Replacements in an antibody Fv against the biofilm growth-associated repressor

An arginine projecting from a helix marked one edge of the site on the target, the bacterial biofilm growth-associated repressor. An aspartate and a lysine followed it along that helix, and the rest of the site included a largely nonpolar helix end and loop, an acidic patch and a strand-borne tyrosine.

Target sequence: MIETESAAEMLKAFSHPTRLSILQELLAGPKCVTDLEELLPVRQANLSQHLCVLRNANLVDFAQEGALRCYYLARPRLVGDMLKLLGREEPVIKRSPAQLKADKQRLEKARQRQAGSNSQTQHSPCKSSST

Starting Fv: VH: QVQLQESGPGLVKPSQTLSLSCTVSGGSVDEFGARWSWIRQYPGKGLEWIGYIVLGVLTRYNPSLKSRITISQHTSENQFSLKLNSVTVADTAVYYCARHRFEMGLWSMLDIWGQGTMVTVSS VL: QSVLTQPPSASGSPGQSVTISCTGTSSDGRKFFGISWYQHHPGKAPKLIISERNSRISGVPDRFSGSKSGNTASLTVSGLQAEDEAEYYCSSFTRGSITVFGGGTKLTVL

Predicted complex (target, then binder):
Amino acid sequence: MIETESAAEMLKAFSHPTRLSILQELLAGPKCVTDLEELLPVRQANLSQHLCVLRNANLVDFAQEGALRCYYLARPRLVGDMLKLLGREEPVIKRSPAQLKADKQRLEKARQRQAGSNSQTQHSPCKSSST
Amino acid sequence: QVQLQESGPGLVKPSQTLSLSCTVSGGSVDEFGARWSWIRQYPGKGLEWIGYIVLGVLTRYNPSLKSRITISQHTSENQFSLKLNSVTVADTAVYYCARHRFEMGLWSMLDIWGQGTMVTVSS
Amino acid sequence: QSVLTQPPSASGSPGQSVTISCTGTSSDGRKFFGISWYQHHPGKAPKLIISERNSRISGVPDRFSGSKSGNTASLTVSGLQAEDEAEYYCSSFTRGSITVFGGGTKLTVL
């Protein structure tokens, strides 16, 4: 059972191409702000804003390395698992009206057979007069 | 105490795919803080880094080999693997798997190595 | 391109000290996190001996030491013994998240 409100807030932090790219880079190890600026096609002011969003969501944090802030994953298992799920290829399931109609007919037949089978099985007085 | 063991064929024909596995024992291939790495040494030359995988999701490859490399994680077997396509005699080397640890304040340690497996590319 | 440069060979007599240098350069402006050192005896697996913080790894004799000055790291082997004859590699992790090895130094004990 997930807490839907808190899960939605965390998912908002993932919901940006730049923030996903930051998280992917940090899977390979900590990076200082200047490293991220070199690796990502993002302006410095925007990078600071994205890191703030990720930190407020407790997905990243930083430590001082000399004069620079160096970021690391605060929840590396969660981030790794989320990125694995987002990279999963699954075909989109589509049903035609004809397939839906056919499925409905099959379910109705199965219901009729189940009802008939239960009726015959439950009305077996021979079970009580058995030997 | 984590141990690593390479396995795979010692002889591969030119133009084929080299496939190696590394079995992790005493630890988990799916543990964070490790880059599960492949390194090789061509006869008479130095060590060359091939690539690594982290958590089965992030790969990084040597740019000079990138187009031919696939590194994969097989969590249920506690293994990771290397595939190198379109091999030539230049790919003849001893291949090592290694654990590349990182943590706060220590970004890079290849602290555990397999014993290595010799792969010869020959007709 | 990031490059770690080592001398191809070094030598010393038993009981003496030898120092192997490793100098980092980068053509693309990327920086290294730090330099670590590996000992490789033929037929065996390479072995991490000095961390990027210049600390000896547990079980490594205290005659091995690492230091750094500017962009040059140094491995010093004092009290040289025959068993120290091996190949020595420096290595670093770049800030672009790839690994680089130096070309290696063959240490000969005379």

All structures were computed, and each outcome came from comparing predicted interfaces, not from measurement. Numbering is sequential along each chain. Binder residues are marked VH or VL, and unmarked residues belong to the target.

Mutant 1. VH Arg60→Leu/VL Arg30→His appeared to leave predicted affinity far below that of the starting design. VH Arg60 had formed a salt bridge with Glu25, while VL Arg30 had only grazed Glu38 and Leu39. The mutant could not be placed reliably on the target, so its contacts were unknown. Removing positive charge near acidic residues may have contributed.

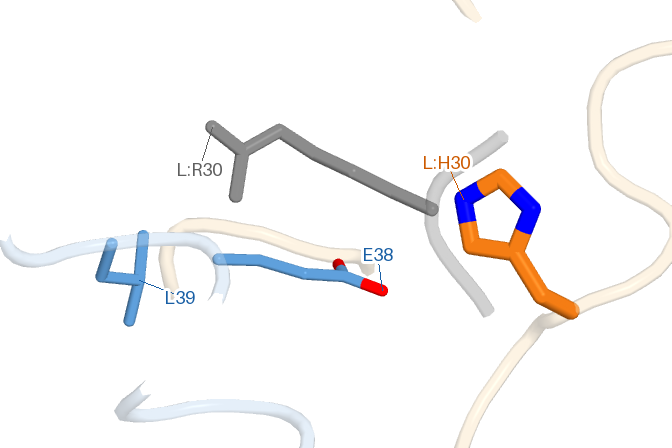
VL Arg30→His laid onto the earlier design's pose, with the old side chain gray, the new one orange and target Glu38 and Leu39 blue. In every panel, a dashed line is a polar contact in that particular model; a bond that most other predictions lack is treated as absent in the text.

Mutant 2. With VH Glu31→Asp/VH Leu58→Gly/VL Arg95→Ala, computed binding came out far weaker than for the starting design. VH Leu58 had rested against Leu27 and Ala28, VL Arg95 had formed a salt bridge with Asp35, and VH Glu31 had scarcely reached Arg77. No dependable binding arrangement emerged, plausibly because glycine and alanine were too small to supply the nonpolar contact and could offer no charge.

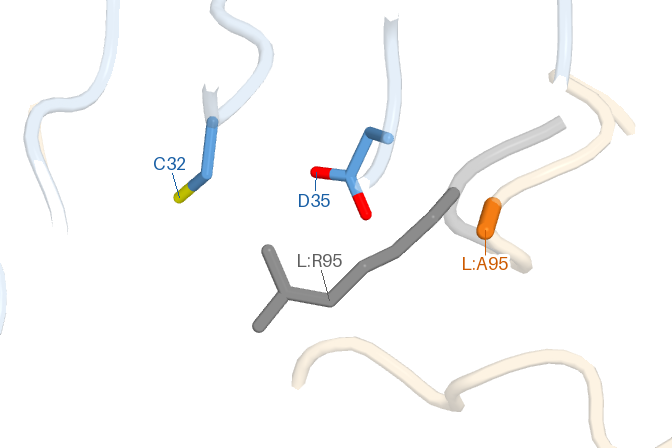
VL Arg95→Ala laid onto the earlier design's pose, with target Cys32 and Asp35.

Mutant 3. The VH Phe32→Pro/VH Leu55→Met/VH Met104→Arg mutant was predicted to engage the target more strongly than the starting design. VH Pro32 lay against Pro76 and Arg77, where phenylalanine had met Leu73 and Pro76. VH Met55 traded a backbone hydrogen bond to Lys84 for packing along Arg77, Gly80 and Lys84, while VH Arg104 lost the methionine's contact with Tyr72. A flexible methionine may suit the open helix surface at Gly80, although no replacement was tested alone. All three were carried forward.

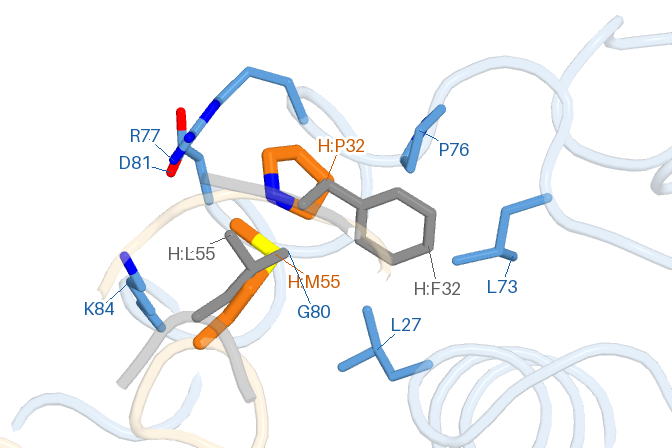
VH Leu55→Met and VH Phe32→Pro, with target Leu73, Pro76, Arg77, Gly80 and Lys84.

Mutant 4. VH Arg35→Asn/VH Met55→Ile/VL Arg95→Ser seemed to lower predicted affinity relative to the best design so far. VH Asn35 lost the arginine's hydrogen bond to the Ala28 backbone, and VH Ile55 only brushed Lys84. VL Ser95 made a hydrogen bond to Asp35 in place of salt bridges with Asp35 and Glu38. The binder shifted, and new contacts elsewhere apparently did not make up for the shorter reach of these side chains.

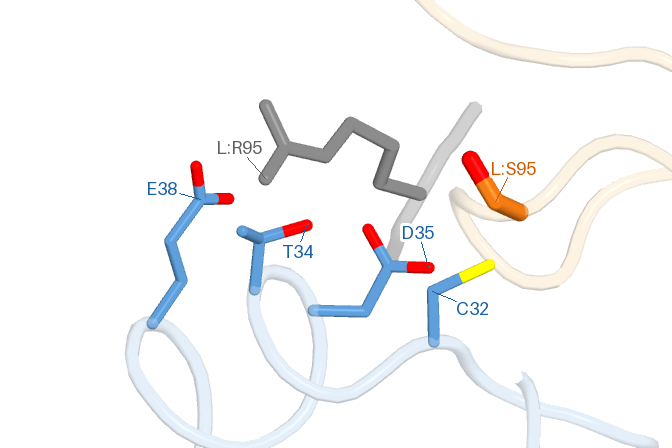
VL Arg95→Ser, with target Cys32, Thr34, Asp35 and Glu38.

Mutant 5. With VH Asp30→Arg/VL Arg95→Lys, modelled binding was far weaker than for the best design so far. VH Asp30 had paired with Arg77 and Lys84, whereas arginine paired with Asp81 and brought positive charge close to Arg77. VL Lys95 kept the salt bridge with Glu38 but lost Asp35. Both repulsion by Arg77 and the loss of the broad guanidinium group at VL position 95 may have been costly.

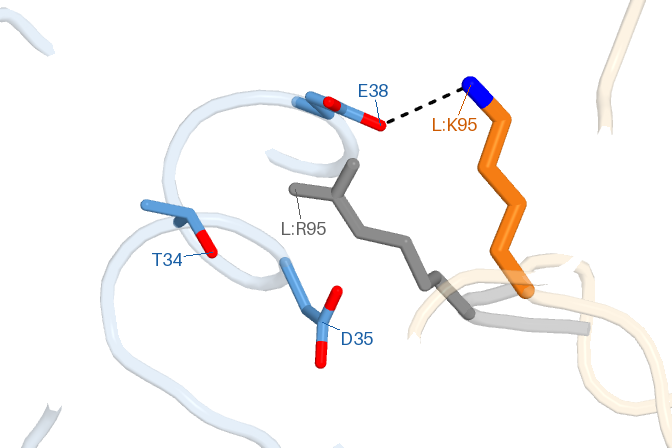
VL Arg95→Lys, with target Thr34, Asp35 and Glu38.

Mutant 6. The VH Met55→Ile/VL Arg95→Tyr mutant was computed to engage the target far less strongly than the best design so far. It exchanged the methionine lying across Gly80 for a branched side chain, and the arginine bridging Asp35 and Glu38 for a neutral ring. Its placement was too uncertain to assign new contacts, though tyrosine could not have restored those salt bridges.

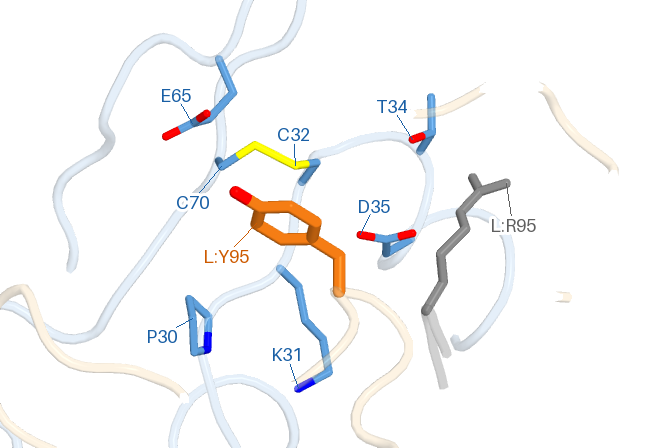
VL Arg95→Tyr, with target Lys31, Cys32, Asp35 and Glu65.

Mutant 7. VH Glu31→Leu/VH Pro32→Val appeared to leave predicted affinity below that of the best design so far. VH position 31 stayed at the fringe of Arg77, and valine met Pro76 and Arg77 as proline had, so local contacts did not explain the decline. Elsewhere, VH Met55 lost Lys84, and VL Asp28 came near the like-charged Glu38.

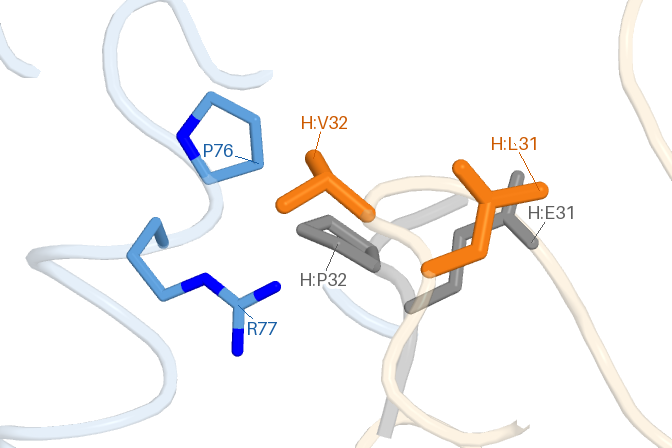
VH Pro32→Val and VH Glu31→Leu, with target Pro76 and Arg77.

Mutant 8. With VH Arg60→Asn/VL Gly96→Phe, predicted binding came out about equal to that of the best design so far. VH Asn60 gave up the salt bridge with Glu25, while VL Phe96 settled against Leu39, which glycine had hardly reached. Either the bridge mattered little or the added nonpolar contact offset its loss. Neither replacement was kept.

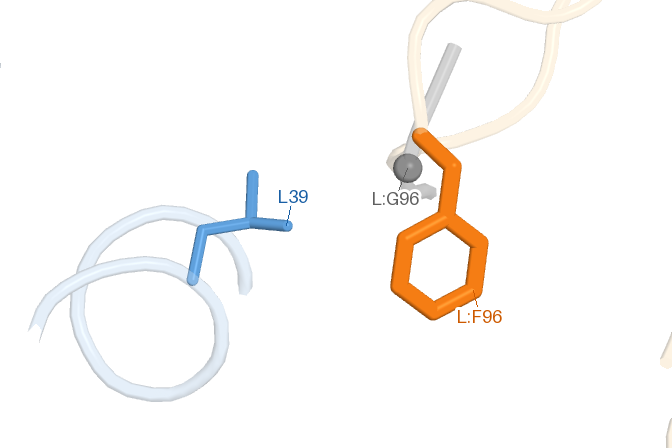
VL Gly96→Phe, with target Leu39.

Mutant 9. The VL Gly96→His/VL Ser97→Asp mutant was modelled as engaging the target more strongly than the best design so far. VL Asp97 turned a hydrogen bond to Lys31 into a salt bridge, despite lying near Glu25. VL His96 only skimmed Glu38 and Leu39, and the adjacent VL Arg95 gained packing against Glu38. The new charge pair was a plausible cause, but was not isolated. Both replacements were carried forward.

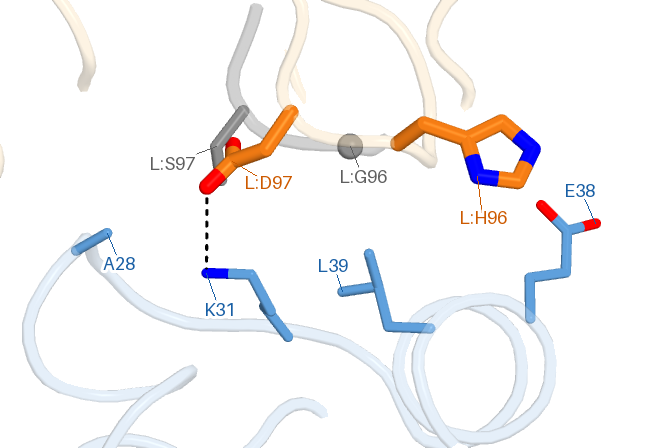
VL Ser97→Asp and VL Gly96→His, with target Ala28, Lys31, Glu38 and Leu39.

Mutant 10. VH Pro32→Tyr/VH Arg35→Asn seemed to put computed affinity far below that of the best design so far. Tyrosine still met Pro76 and Arg77, and asparagine preserved the hydrogen bond to the Ala28 backbone. However, VH Asp30 lost its salt bridge and backbone hydrogen bond to Arg77, suggesting an indirect cost through rearrangement of the loop carrying these binder residues.

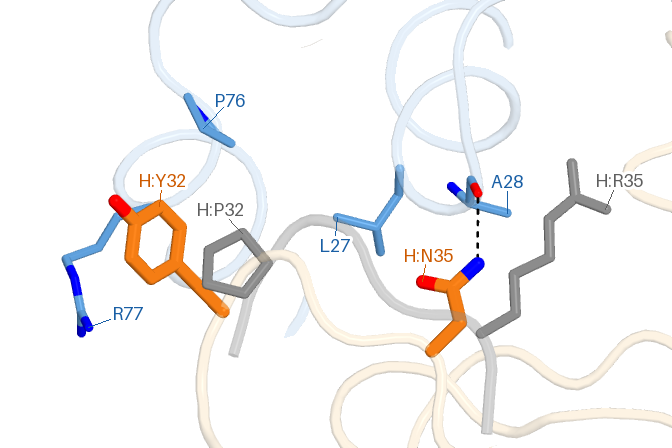
VH Pro32→Tyr and VH Arg35→Asn, with target Leu27, Ala28, Pro76 and Arg77.

Mutant 11. With VH Asp30→Asn/VH Leu58→Glu/VH Leu106→Gln, expected binding was far weaker than for the best design so far. Neutral VH Asn30 offered only a hydrogen bond to Lys84 in place of the salt bridges. VH Glu58 left Ala28 for Leu27 and Gln24, hydrogen bonding to the latter, and VH Gln106 lost the leucine's contacts with Pro30 and Glu65. Weaker charge pairing and reduced nonpolar cover could both have contributed.

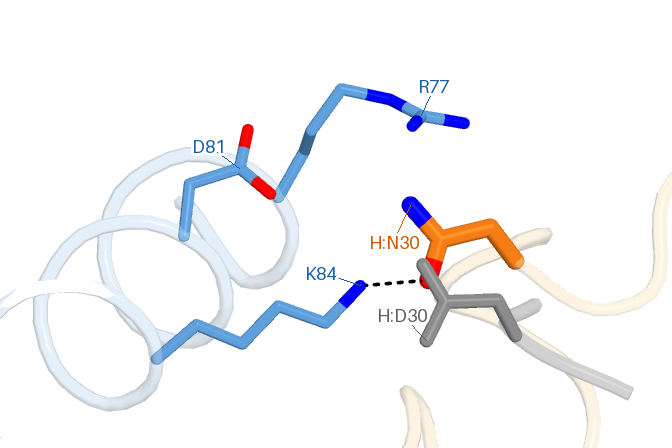
VH Asp30→Asn, with target Arg77, Asp81 and Lys84.

Mutant 12. The VH Asp30→Leu/VH Arg35→Leu mutant was predicted to engage the target less strongly than the best design so far. VH Leu30 made only glancing contact with Arg77, where aspartate had paired with both Arg77 and Lys84. VH Leu35 touched Ala28 without the hydrogen bond to its backbone. Nonpolar contact apparently substituted poorly for these polar interactions.

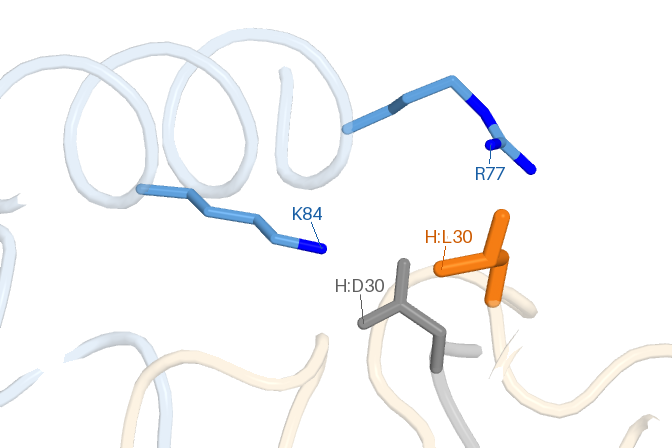
VH Asp30→Leu, with target Arg77 and Lys84.

Mutant 13. VH Tyr52→Ala/VH Val57→Leu appeared to leave predicted affinity about level with the best design so far. VH Ala52 lost the ring's contact with Ala28, and VH Leu57 kept Leu83 and Lys84 but not Leu27. The binder shifted, breaking the salt bridge between VH Asp30 and Arg77. New contacts, including a backbone hydrogen bond between VH Met55 and Lys84, may have compensated. Neither replacement was kept.

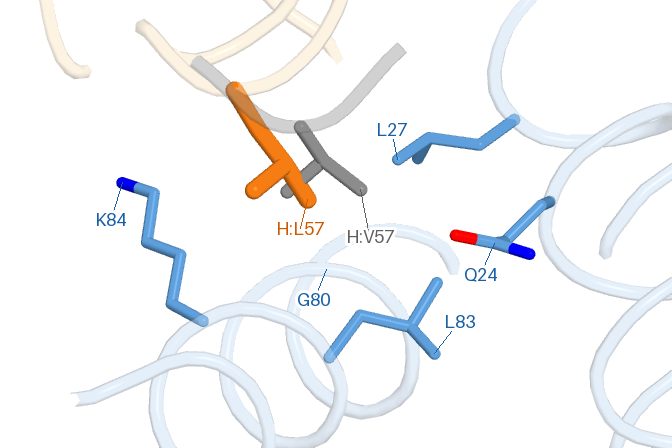
VH Val57→Leu, with target Leu27, Gly80, Leu83 and Lys84.

Mutant 14. With VH Pro32→Tyr/VH Arg104→Pro/VL Phe33→Arg, computed binding roughly matched that of the best design so far. VH Tyr32 kept Pro76 and exchanged Arg77 for Leu27. VH Pro104 lost the hydrogen bond and packing that arginine had by then formed with Tyr72. VL Arg33, at a position previously without stable contact, reached Cys32 and formed salt bridges with Asp35 and Glu65. Gains and losses may have cancelled, and the mutant was not retained.

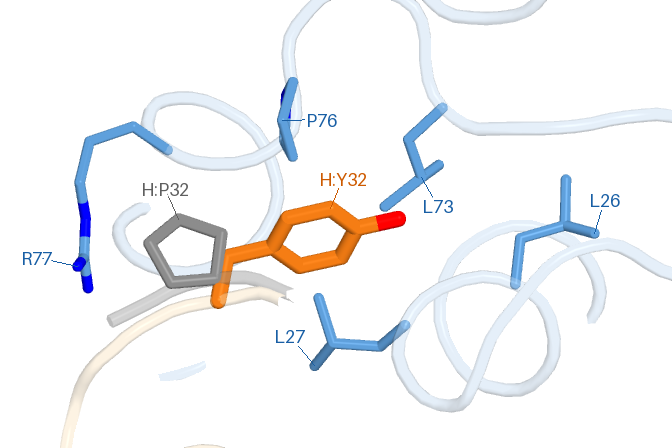
VH Pro32→Tyr, with target Leu27, Leu73, Pro76 and Arg77.

Mutant 15. The VH Met55→Glu/VH Glu103→Val mutant was modelled as engaging the target far less strongly than the best design so far. VH Glu55 kept Gly80 and reached Leu27, but lost Lys84 and placed negative charge beside Asp81. VH Val103 lost only a marginal contact with Pro30. The binder moved, parting VH Asp30 from its salt bridge with Arg77 and VH Pro32 from Pro76, possibly because Asp81 repelled the new glutamate.

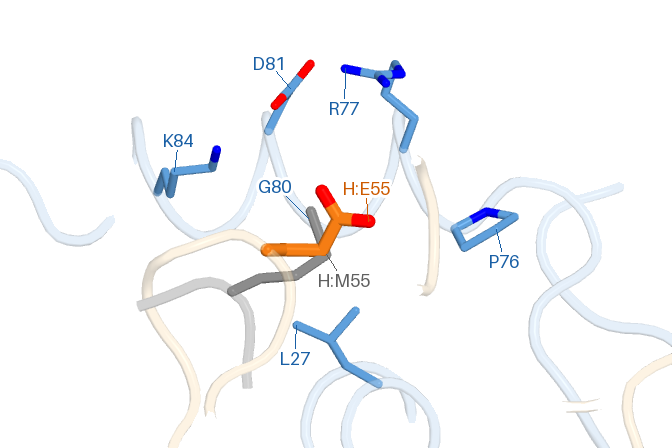
VH Met55→Glu, with target Leu27, Arg77, Gly80, Asp81 and Lys84.

Mutant 16. VH Tyr52→Phe/VH Gly105→Ser seemed to raise predicted affinity above that of the best design so far. VH Phe52 maintained contact with Ala28 without the hydroxyl, and VH Ser105 lay against Tyr72, where glycine had made no lasting contact. VH Met55 also regained Arg77, and VH Leu58 regained Leu27. Either a less polar ring beside Ala28 or added surface against Tyr72 could have helped. Both replacements were kept.

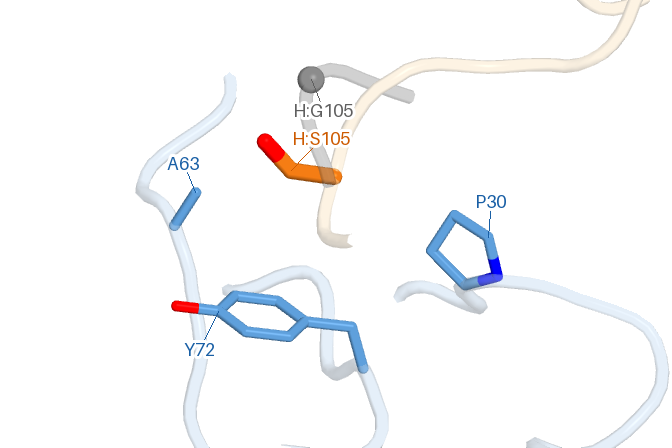
VH Gly105→Ser, with target Pro30, Ala63 and Tyr72.

Mutant 16, which also carried the replacements of mutants 3 and 9, was the best design overall. Its interface was predicted with confidence, and its computed binding was far stronger than that of the starting design.

Final Fv: VH: QVQLQESGPGLVKPSQTLSLSCTVSGGSVDEPGARWSWIRQYPGKGLEWIGFIVMGVLTRYNPSLKSRITISQHTSENQFSLKLNSVTVADTAVYYCARHRFERSLWSMLDIWGQGTMVTVSS VL: QSVLTQPPSASGSPGQSVTISCTGTSSDGRKFFGISWYQHHPGKAPKLIISERNSRISGVPDRFSGSKSGNTASLTVSGLQAEDEAEYYCSSFTRHDITVFGGGTKLTVL

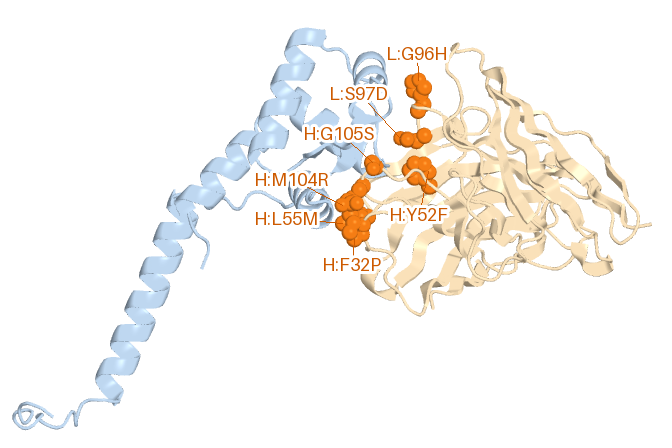
The whole final complex, with the target pale blue, the binder pale orange and the side chains that differ from the start as orange spheres.

The predictions favored a binder that covered the target's nonpolar surface and matched the charges on either side. On one side, aspartate at VH 30 paired with Arg77 and Lys84, alongside proline at VH 32 against Pro76 and a flexible, uncharged methionine at VH 55 over Gly80. On the other, arginine at VL 95 faced Asp35 and Glu38, and aspartate at VL 97 paired with Lys31. Between them, VH Phe52, VH Val54, VH Leu58 and VH Phe102 covered the stretch from Leu27 to Pro30, and VH Arg35 hydrogen bonded to the Ala28 backbone. VH Arg104 and VH Ser105 lay against Tyr72.

The predictions disfavored every mutant that replaced VH Asp30, VH Arg35 or VL Arg95, as well as those with isoleucine or glutamate at VH 55 and glycine or glutamate at VH 58. VH 52 and VL 96 appeared more tolerant of change. Because replacements were always made in groups, these preferences remained inferences about individual positions.